# Mutations in a nanobody against a CMP/dCMP-type deaminase domain

The target is a CMP/dCMP-type deaminase domain-containing protein from Gammaproteobacteria.

Target sequence: MMHTTIPLPDWLETLNRQSAPFASTRDAMAFVLAAASHNSGDGGGPFAAAVLDANLNLVAVGVNRVVAAQGSILHAEMVALLLAQQRLGSHDLASHGHFTLVTSCAPCAMCLGAIPFSGVQRVVCGARGEDAEAIGFDEGDKPDSWAQKLIDRGIAVELDVARDSAVAVLAEYRERGGVVY

Starting nanobody, numbered sequentially along the chain: QVQLQESGGGLVQAGDSLRLSCAASGRLLLVKGLGWFRQAPGKEREFVAGISVSDGSTHYADFVKGRFTISRDNVKNTVYLQMNSLKPEDTAVYYCAASYLRLFPRGLEAYLYWGQGTQVTVSS

Co-folded model of the target and the binder:
Amino acid sequence: MMHTTIPLPDWLETLNRQSAPFASTRDAMAFVLAAASHNSGDGGGPFAAAVLDANLNLVAVGVNRVVAAQGSILHAEMVALLLAQQRLGSHDLASHGHFTLVTSCAPCAMCLGAIPFSGVQRVVCGARGEDAEAIGFDEGDKPDSWAQKLIDRGIAVELDVARDSAVAVLAEYRERGGVVY
Amino acid sequence: QVQLQESGGGLVQAGDSLRLSCAASGRLLLVKGLGWFRQAPGKEREFVAGISVSDGSTHYADFVKGRFTISRDNVKNTVYLQMNSLKPEDTAVYYCAASYLRLFPRGLEAYLYWGQGTQVTVSS
Repeated sequence: MMHTTIPLPDWLETLNRQSAPFASTRDAMAFVLAAASHNSGDGGGPFAAAVLDANLNLVAVGVNRVVAAQGSILHAEMVALLLAQQRLGSHDLASHGHFTLVTSCAPCAMCLGAIPFSGVQRVVCGARGEDAEAIGFDEGDKPDSWAQKLIDRGIAVELDVARDSAVAVLAEYRERGGVVY
Repeated sequence: QVQLQESGGGLVQAGDSLRLSCAASGRLLLVKGLGWFRQAPGKEREFVAGISVSDGSTHYADFVKGRFTISRDNVKNTVYLQMNSLKPEDTAVYYCAASYLRLFPRGLEAYLYWGQGTQVTVSS
């Protein structure tokens, strides 16, 4: 049997033990943005994402480990979704209730493709894709109507949540000379 | 979540001193800086002073001009603002704030948690 592990930092495990619900999705975004900034200081990209249940409890938080773990698929949303699905024992979160993905930046083309299969019913975004592209990240080829396409599939989308703060995380990364990809 | 509670405000005369305190609690692992802002009536909230959690470096607004000193007690997770030579124009509500950014910017967008504020009034 082949066994594959994804090295994730120990502080992420500590964050994943959050026990109290968030007061709001904006409160959850504050936590996600803080994780993104922390990850930037630990060899990762300036991105984080969290999966929340219907009561705003943290199910899982992920961060960008593309370079640190040498895996192009290890975007924050992908890590968060994987951890949440492993914790619930299901490839489809919808089989366990109502879930929200809170992400520091609007999804790239890869993560956009993953979201409809994950079983989340809501996506909440901080920065926009253009904010990430402005500092050199490649968001891939996605339709201009990407948010409406998720909505047409029954997935709610909320943009620009704490966007100025989310852009500040990206600007910090650029100012400190972070690797872009 | 991070909770911030200010104390130490009050009414004083021009030239007097006050020390403000801010107790921080909650999930402090991600906090990279603590700072003080103030808001006078009819004005925007403005940066006063900040202190980095990682290296203890301090940052001051130009209007401080050596009159205020920020310091931190790591054991109590408390930040202080010692305000000396107070002027009537220092009259404001003073807010404690927590930043998650590793750089110490002076803009409001870098501070994700705020206290309730404490009033400082300096009479002539």

All structures and outcomes here are computed predictions, and no binding has been measured.

## R102P

The first candidate, R102P in CDR3, shows a large predicted loss against the starting design, which serves as the baseline. Nanobody R102 forms a salt bridge and a backbone hydrogen bond with target E172 and also bonds to the backbone of target S37. With proline, no reliable binding mode emerges. Proline lacks both the charge and a backbone NH, and its ring may distort the loop.

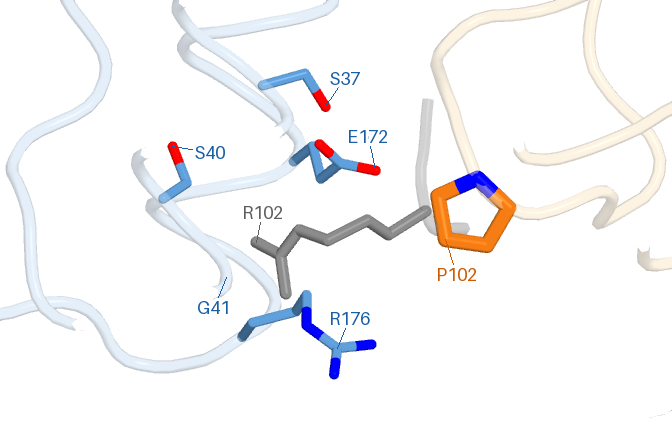
R102P overlaid on the baseline pose, with the old side chain in gray, the new one in orange, and target S37, G41, E172 and R176 in blue. In every panel, a dashed line is a polar contact in that particular model; the discussion ignores those that don't recur across predictions.

## L103F/E109I

Predicted affinity decreases sharply with L103F/E109I. In the baseline, CDR3 residue L103 rests against E172, E175 and R176 on a target helix, while nanobody E109 touches target D164 and hydrogen-bonds through its backbone to S165. The candidate cannot be placed with confidence, so the contacts do not show which mutation is responsible.

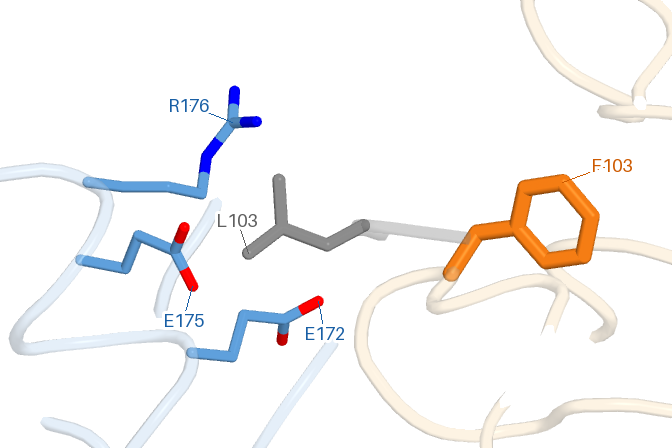
L103F superimposed on the baseline pose, beside target E172, E175 and R176.

## Y100S/L112N

Y100S/L112N, both in CDR3, comes out far behind in the prediction. Serine keeps the tyrosine's contact with target A34 and its backbone hydrogen bond to S37. Leucine at 112 sits against target A30, whereas asparagine only grazes A30 and L33. A polar amide plausibly suits this nonpolar patch poorly, although the two mutations are not tested separately.

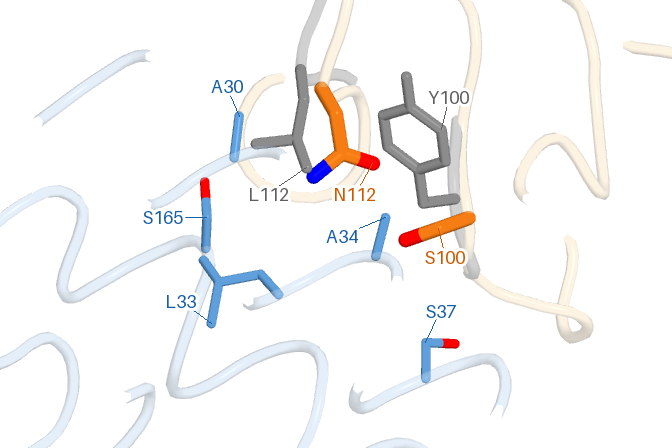
Y100S and L112N with target A30, L33, A34, S37 and S165.

## L101D

On its own, L101D produces a large predicted loss. This CDR3 leucine lies against target A168, V169 and E172, and the aspartate candidate has no dependable pose. The likely problem is a carboxylate placed against two nonpolar side chains and next to another negative charge.

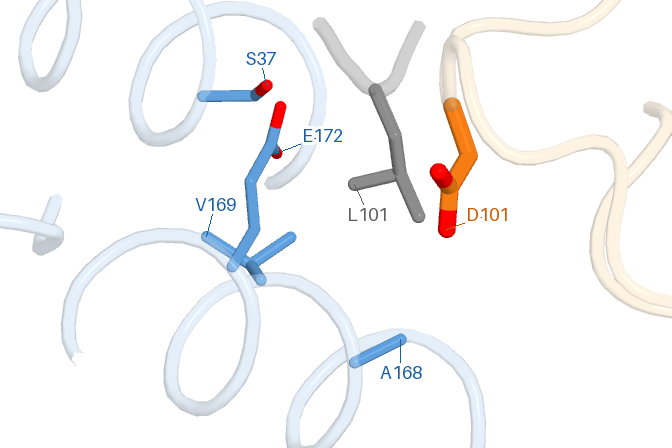
L101D near target S37, A168, V169 and E172.

## Y100R/L103F

The prediction puts Y100R/L103F far behind the baseline. Nanobody Y100 contacts target A34, and L103 contacts the helix bearing target E172, but the position of their replacements is uncertain. L103F has now appeared in two large losses, which raises suspicion about the bulkier ring without isolating its effect.

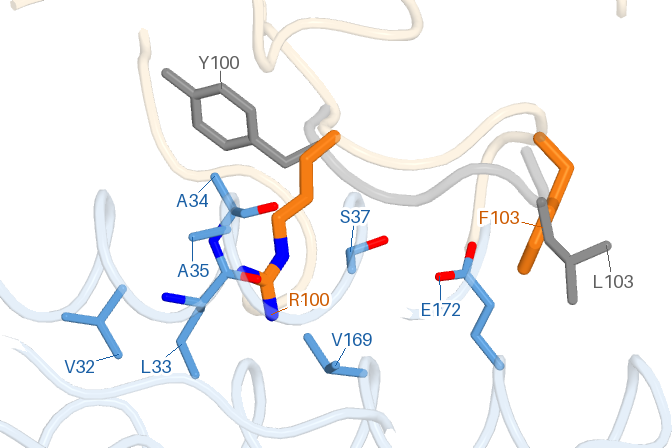
Y100R and L103F overlaid on the baseline pose, with target residues including L33, A34, S37, V169 and E172.

## L103Y/E109H/L112Y

A large predicted loss follows from L103Y/E109H/L112Y. The original residues touch the target around E172, D164 and A30, respectively, and the candidate yields no trustworthy complex. Three rigid rings may be hard to fit against these helices, but the effect cannot be assigned to any one of them. The starting design remains the baseline.

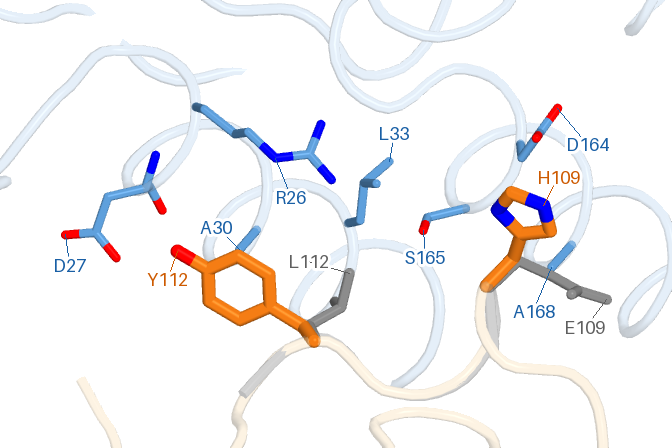
E109H and L112Y superimposed on the baseline pose, near target A30, L33, D164 and S165.

## R27L/R102L

With R27L/R102L, predicted affinity increases. In CDR1, position 27 gives up a hydrogen bond to target Q18 but still touches that residue and now reaches the hydrophobic L15 and F31. In CDR3, L102 loses the salt bridge to target E172 and the bond to S37, while keeping its backbone bond to E172 and its packing against E172 and R176. New contacts also form between nanobody Q1, L29 and Y100 and target F22, H38 and L33, respectively.

Added nonpolar packing at 27 and removal of a positive charge beside target R176 could each contribute. Both mutations enter the baseline.

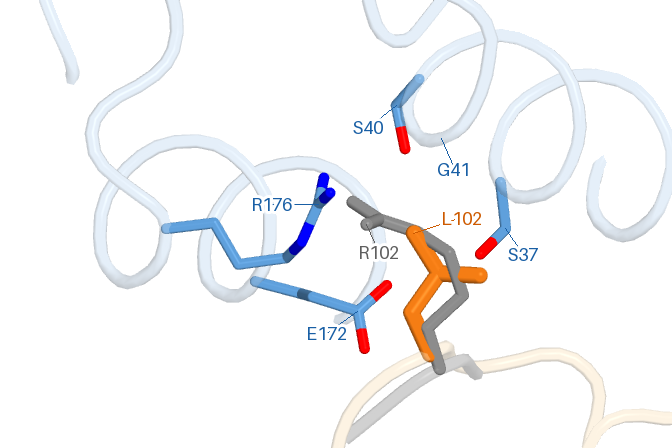
R102L among target S37, S40, G41, E172 and R176.

## L27K/L29A/L30I

The CDR1 candidate L27K/L29A/L30I falls far behind the new baseline in the prediction. Together, the three leucines cover target T14, L15, Q18, F31, A34 and H38, and no convincing pose is found once they are replaced. Adding a charge, shortening one side chain and moving the branch point of another probably disrupts this largely hydrophobic cluster.

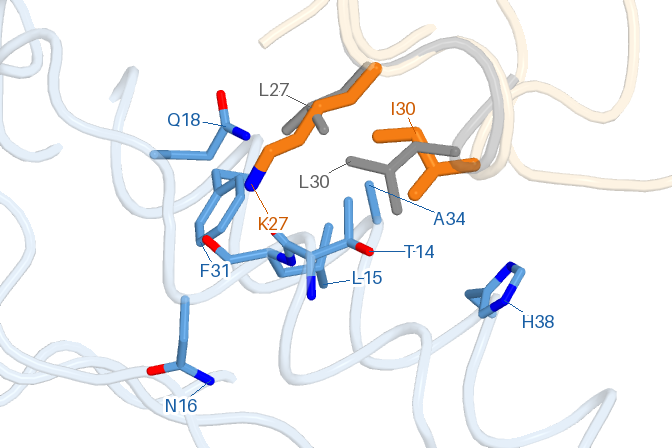
L27K and L30I overlaid on the baseline pose, with target L15, Q18, F31, A34 and H38.

## E109D

E109D leaves predicted affinity essentially unchanged. Aspartate preserves the contact with target D164 and the backbone hydrogen bond to S165, although its negative charge now lies close to that of D164. A bond made by the main chain may explain why the shorter side chain is tolerated. The baseline keeps E109.

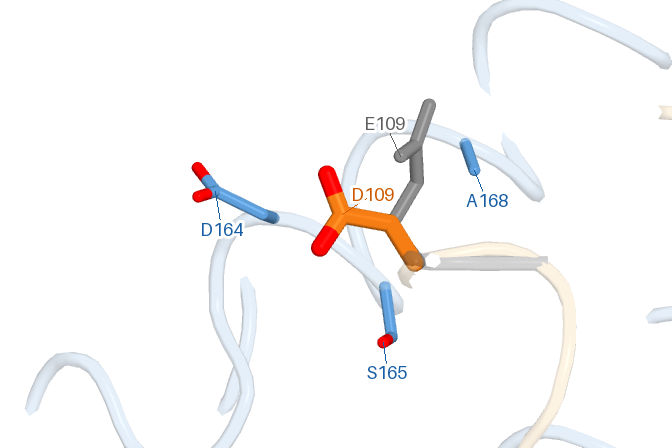
E109D beside target D164, S165 and A168.

## L102I/L112H

For L102I/L112H, the result is a predicted loss. Isoleucine reproduces the contacts of nanobody L102 with target E172 and R176. Histidine only brushes target A30, where L112 lies against both A30 and L33, and nanobody Y100 loses a hydrogen bond it makes in the baseline to the backbone of target S165. The contacts point toward position 112, though a cost from isoleucine is not excluded.

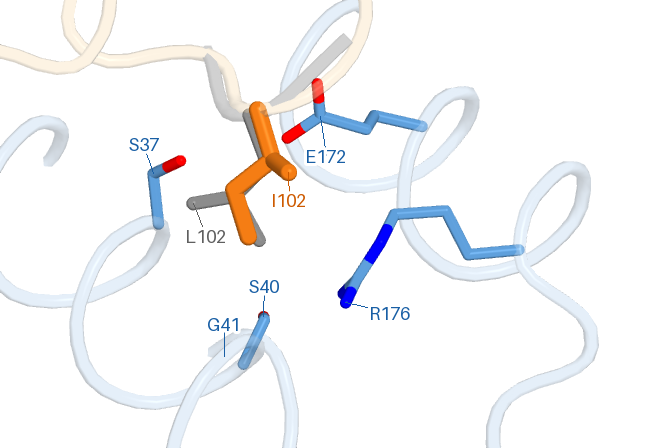
L102I with target S37, S40, G41, E172 and R176.

## P105R

P105R comes out ahead in the prediction. The CDR3 proline has no consistent contact with the target, whereas arginine forms a salt bridge with target E175. The long, positive side chain appears to extend the interface along this acidic stretch of helix, and removing proline may also relax the loop. The mutation is carried forward.

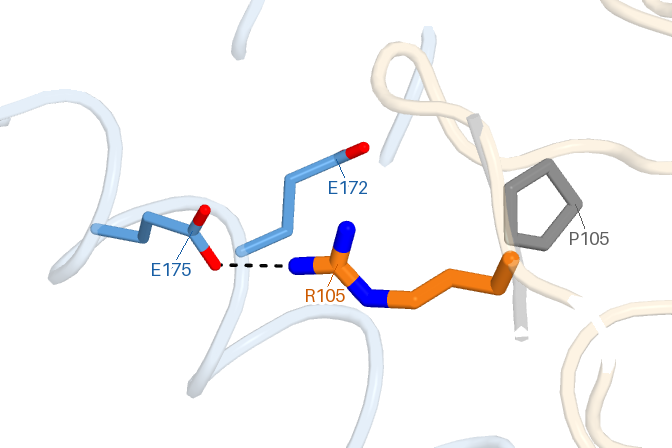
P105R next to target E172 and E175.

## L112R

Predicted affinity decreases steeply when L112R is introduced. Leucine covers target A30 and L33, while the arginine candidate cannot be positioned reliably. This single mutation shows that position 112 matters in its own right, presumably because a long, charged side chain is a poor partner for a small nonpolar patch.

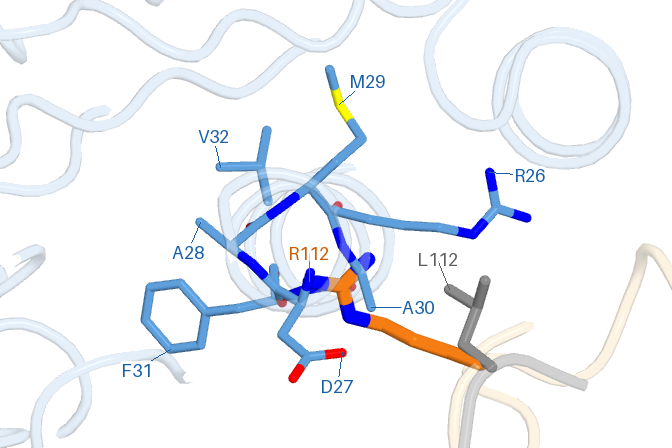
L112R superimposed on the baseline pose, alongside target residues R26 through V32.

## Y100S/L101M/L102F

Y100S/L101M/L102F gives a predicted gain. Nanobody F102 retains the interactions with target E172 and R176 and adds contact with G41, where the lack of a side chain may leave room for a ring. S100 keeps the contact with target A34 and the backbone bond to S37 but gives up L33, S165 and V169. M101 stays against target A168 and E172 and no longer reaches V169.

Elsewhere, nanobody L112 and Y113 gain contact with target A34, L30 exchanges target F31 for H38, and K32 stops packing against H38. No mutation can be credited alone, and all three join the baseline. The tolerance of serine here suggests that L112N drove the loss with Y100S/L112N, although the backgrounds differ.

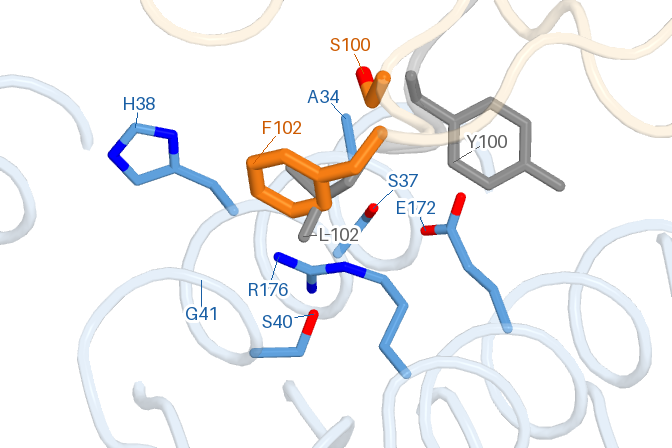
Y100S and L102F with target A34, S37, H38, G41, E172 and R176.

## M101L

The reversion M101L comes out about level in the prediction. Leucine touches target A168 and E172, as methionine does, and recovers V169. Either hydrophobic side chain seems adequate, which implies that the preceding gain stems from position 100, position 102 or both. M101 stays in the baseline.

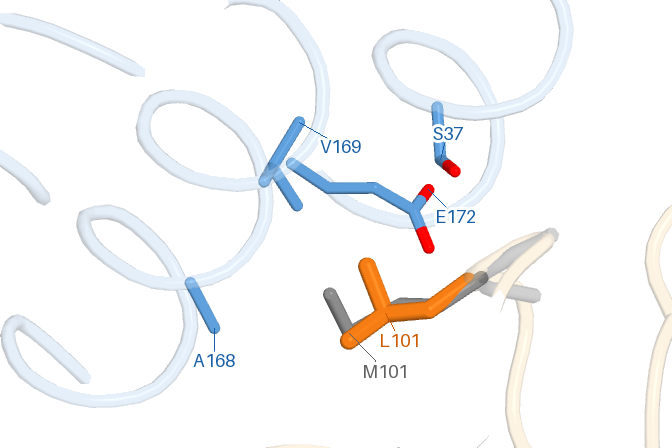
M101L near target S37, A168, V169 and E172.

## L30V/L103G/L112N

L30V/L103G/L112N brings a large predicted loss. Valine keeps target A34 but falls short of L15 and H38. Glycine retains only the backbone bond to target E172, and asparagine trades packing on target A30, L33 and A34 for a hydrogen bond to the A30 backbone. Nanobody S100 also loses its bond to target S37, and Y113 its contact with A34. A new salt bridge from nanobody R105 to target E172 apparently cannot offset so much lost packing.

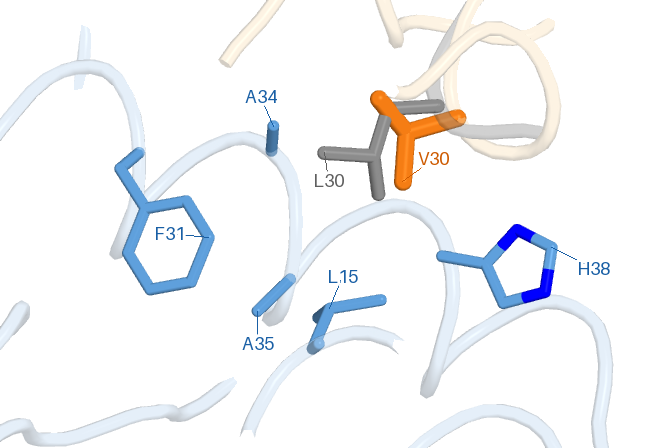
L30V facing target L15, F31, A34, A35 and H38.

## S100H/E109Y/Y113I

With S100H/E109Y/Y113I, predicted affinity decreases greatly. Histidine maintains the serine's interactions with target A34 and S37. Neither Y109 nor I113 engages the target consistently, so their predecessors' contacts with target D164, S165 and A34 disappear, and nanobody L112 also loses A34. Loosening of this end of CDR3 is a plausible cause, and the baseline is unchanged.

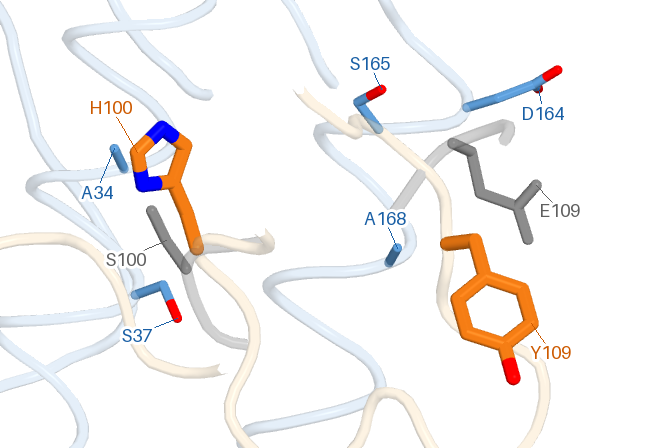
S100H and E109Y with target A34, S37, D164, S165 and A168.

## R27L/Y100S/L101M/R102F/P105R

The best design overall carries R27L/Y100S/L101M/R102F/P105R. It comes out far ahead of the starting nanobody in the prediction, and its interface is modelled with confidence.

Final sequence: QVQLQESGGGLVQAGDSLRLSCAASGLLLLVKGLGWFRQAPGKEREFVAGISVSDGSTHYADFVKGRFTISRDNVKNTVYLQMNSLKPEDTAVYYCAASSMFLFRRGLEAYLYWGQGTQVTVSS

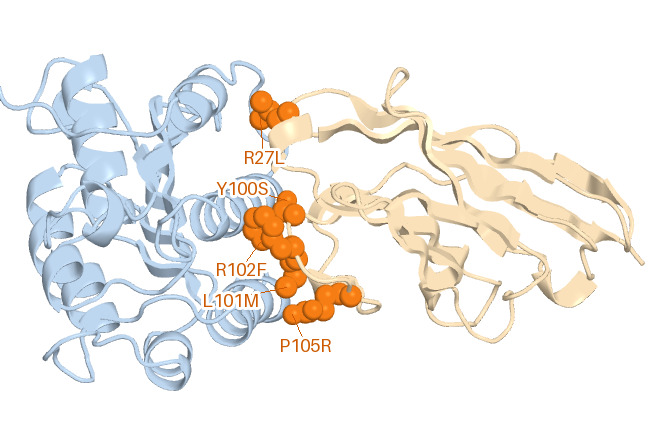
The whole final complex, with the target in pale blue, the nanobody in pale orange and the side chains that differ from the start as orange spheres.

The predictions favor a binder that lays hydrophobic side chains along the target's helices. In CDR1, leucines at 27, 29 and 30 cover the surface around target L15, F31, A34 and H38. In CDR3, they favor leucine or methionine at 101 against target A168 and E172, phenylalanine at 102 (tested only with serine at 100) against G41, E172 and R176, leucine at 103 along E172 to R176, and leucine at 112 on A30, L33 and A34.

Polar support comes largely from the nanobody backbone, with positions 29, 100, 102, 103 and 109 bonding to target H38, S37, E172 and S165. Serine suffices at 100, either acidic residue serves at 109, and arginine at 105 adds a favorable salt bridge to target E175.

The clearest things to avoid are aspartate at 101, proline at 102 and arginine at 112, each a large predicted loss alone. Every candidate that replaces nanobody L29, L30, L103 or Y113, or puts a non-acidic residue at 109, also falls behind, as do those with other replacements of L112, although that evidence comes only from combined mutations.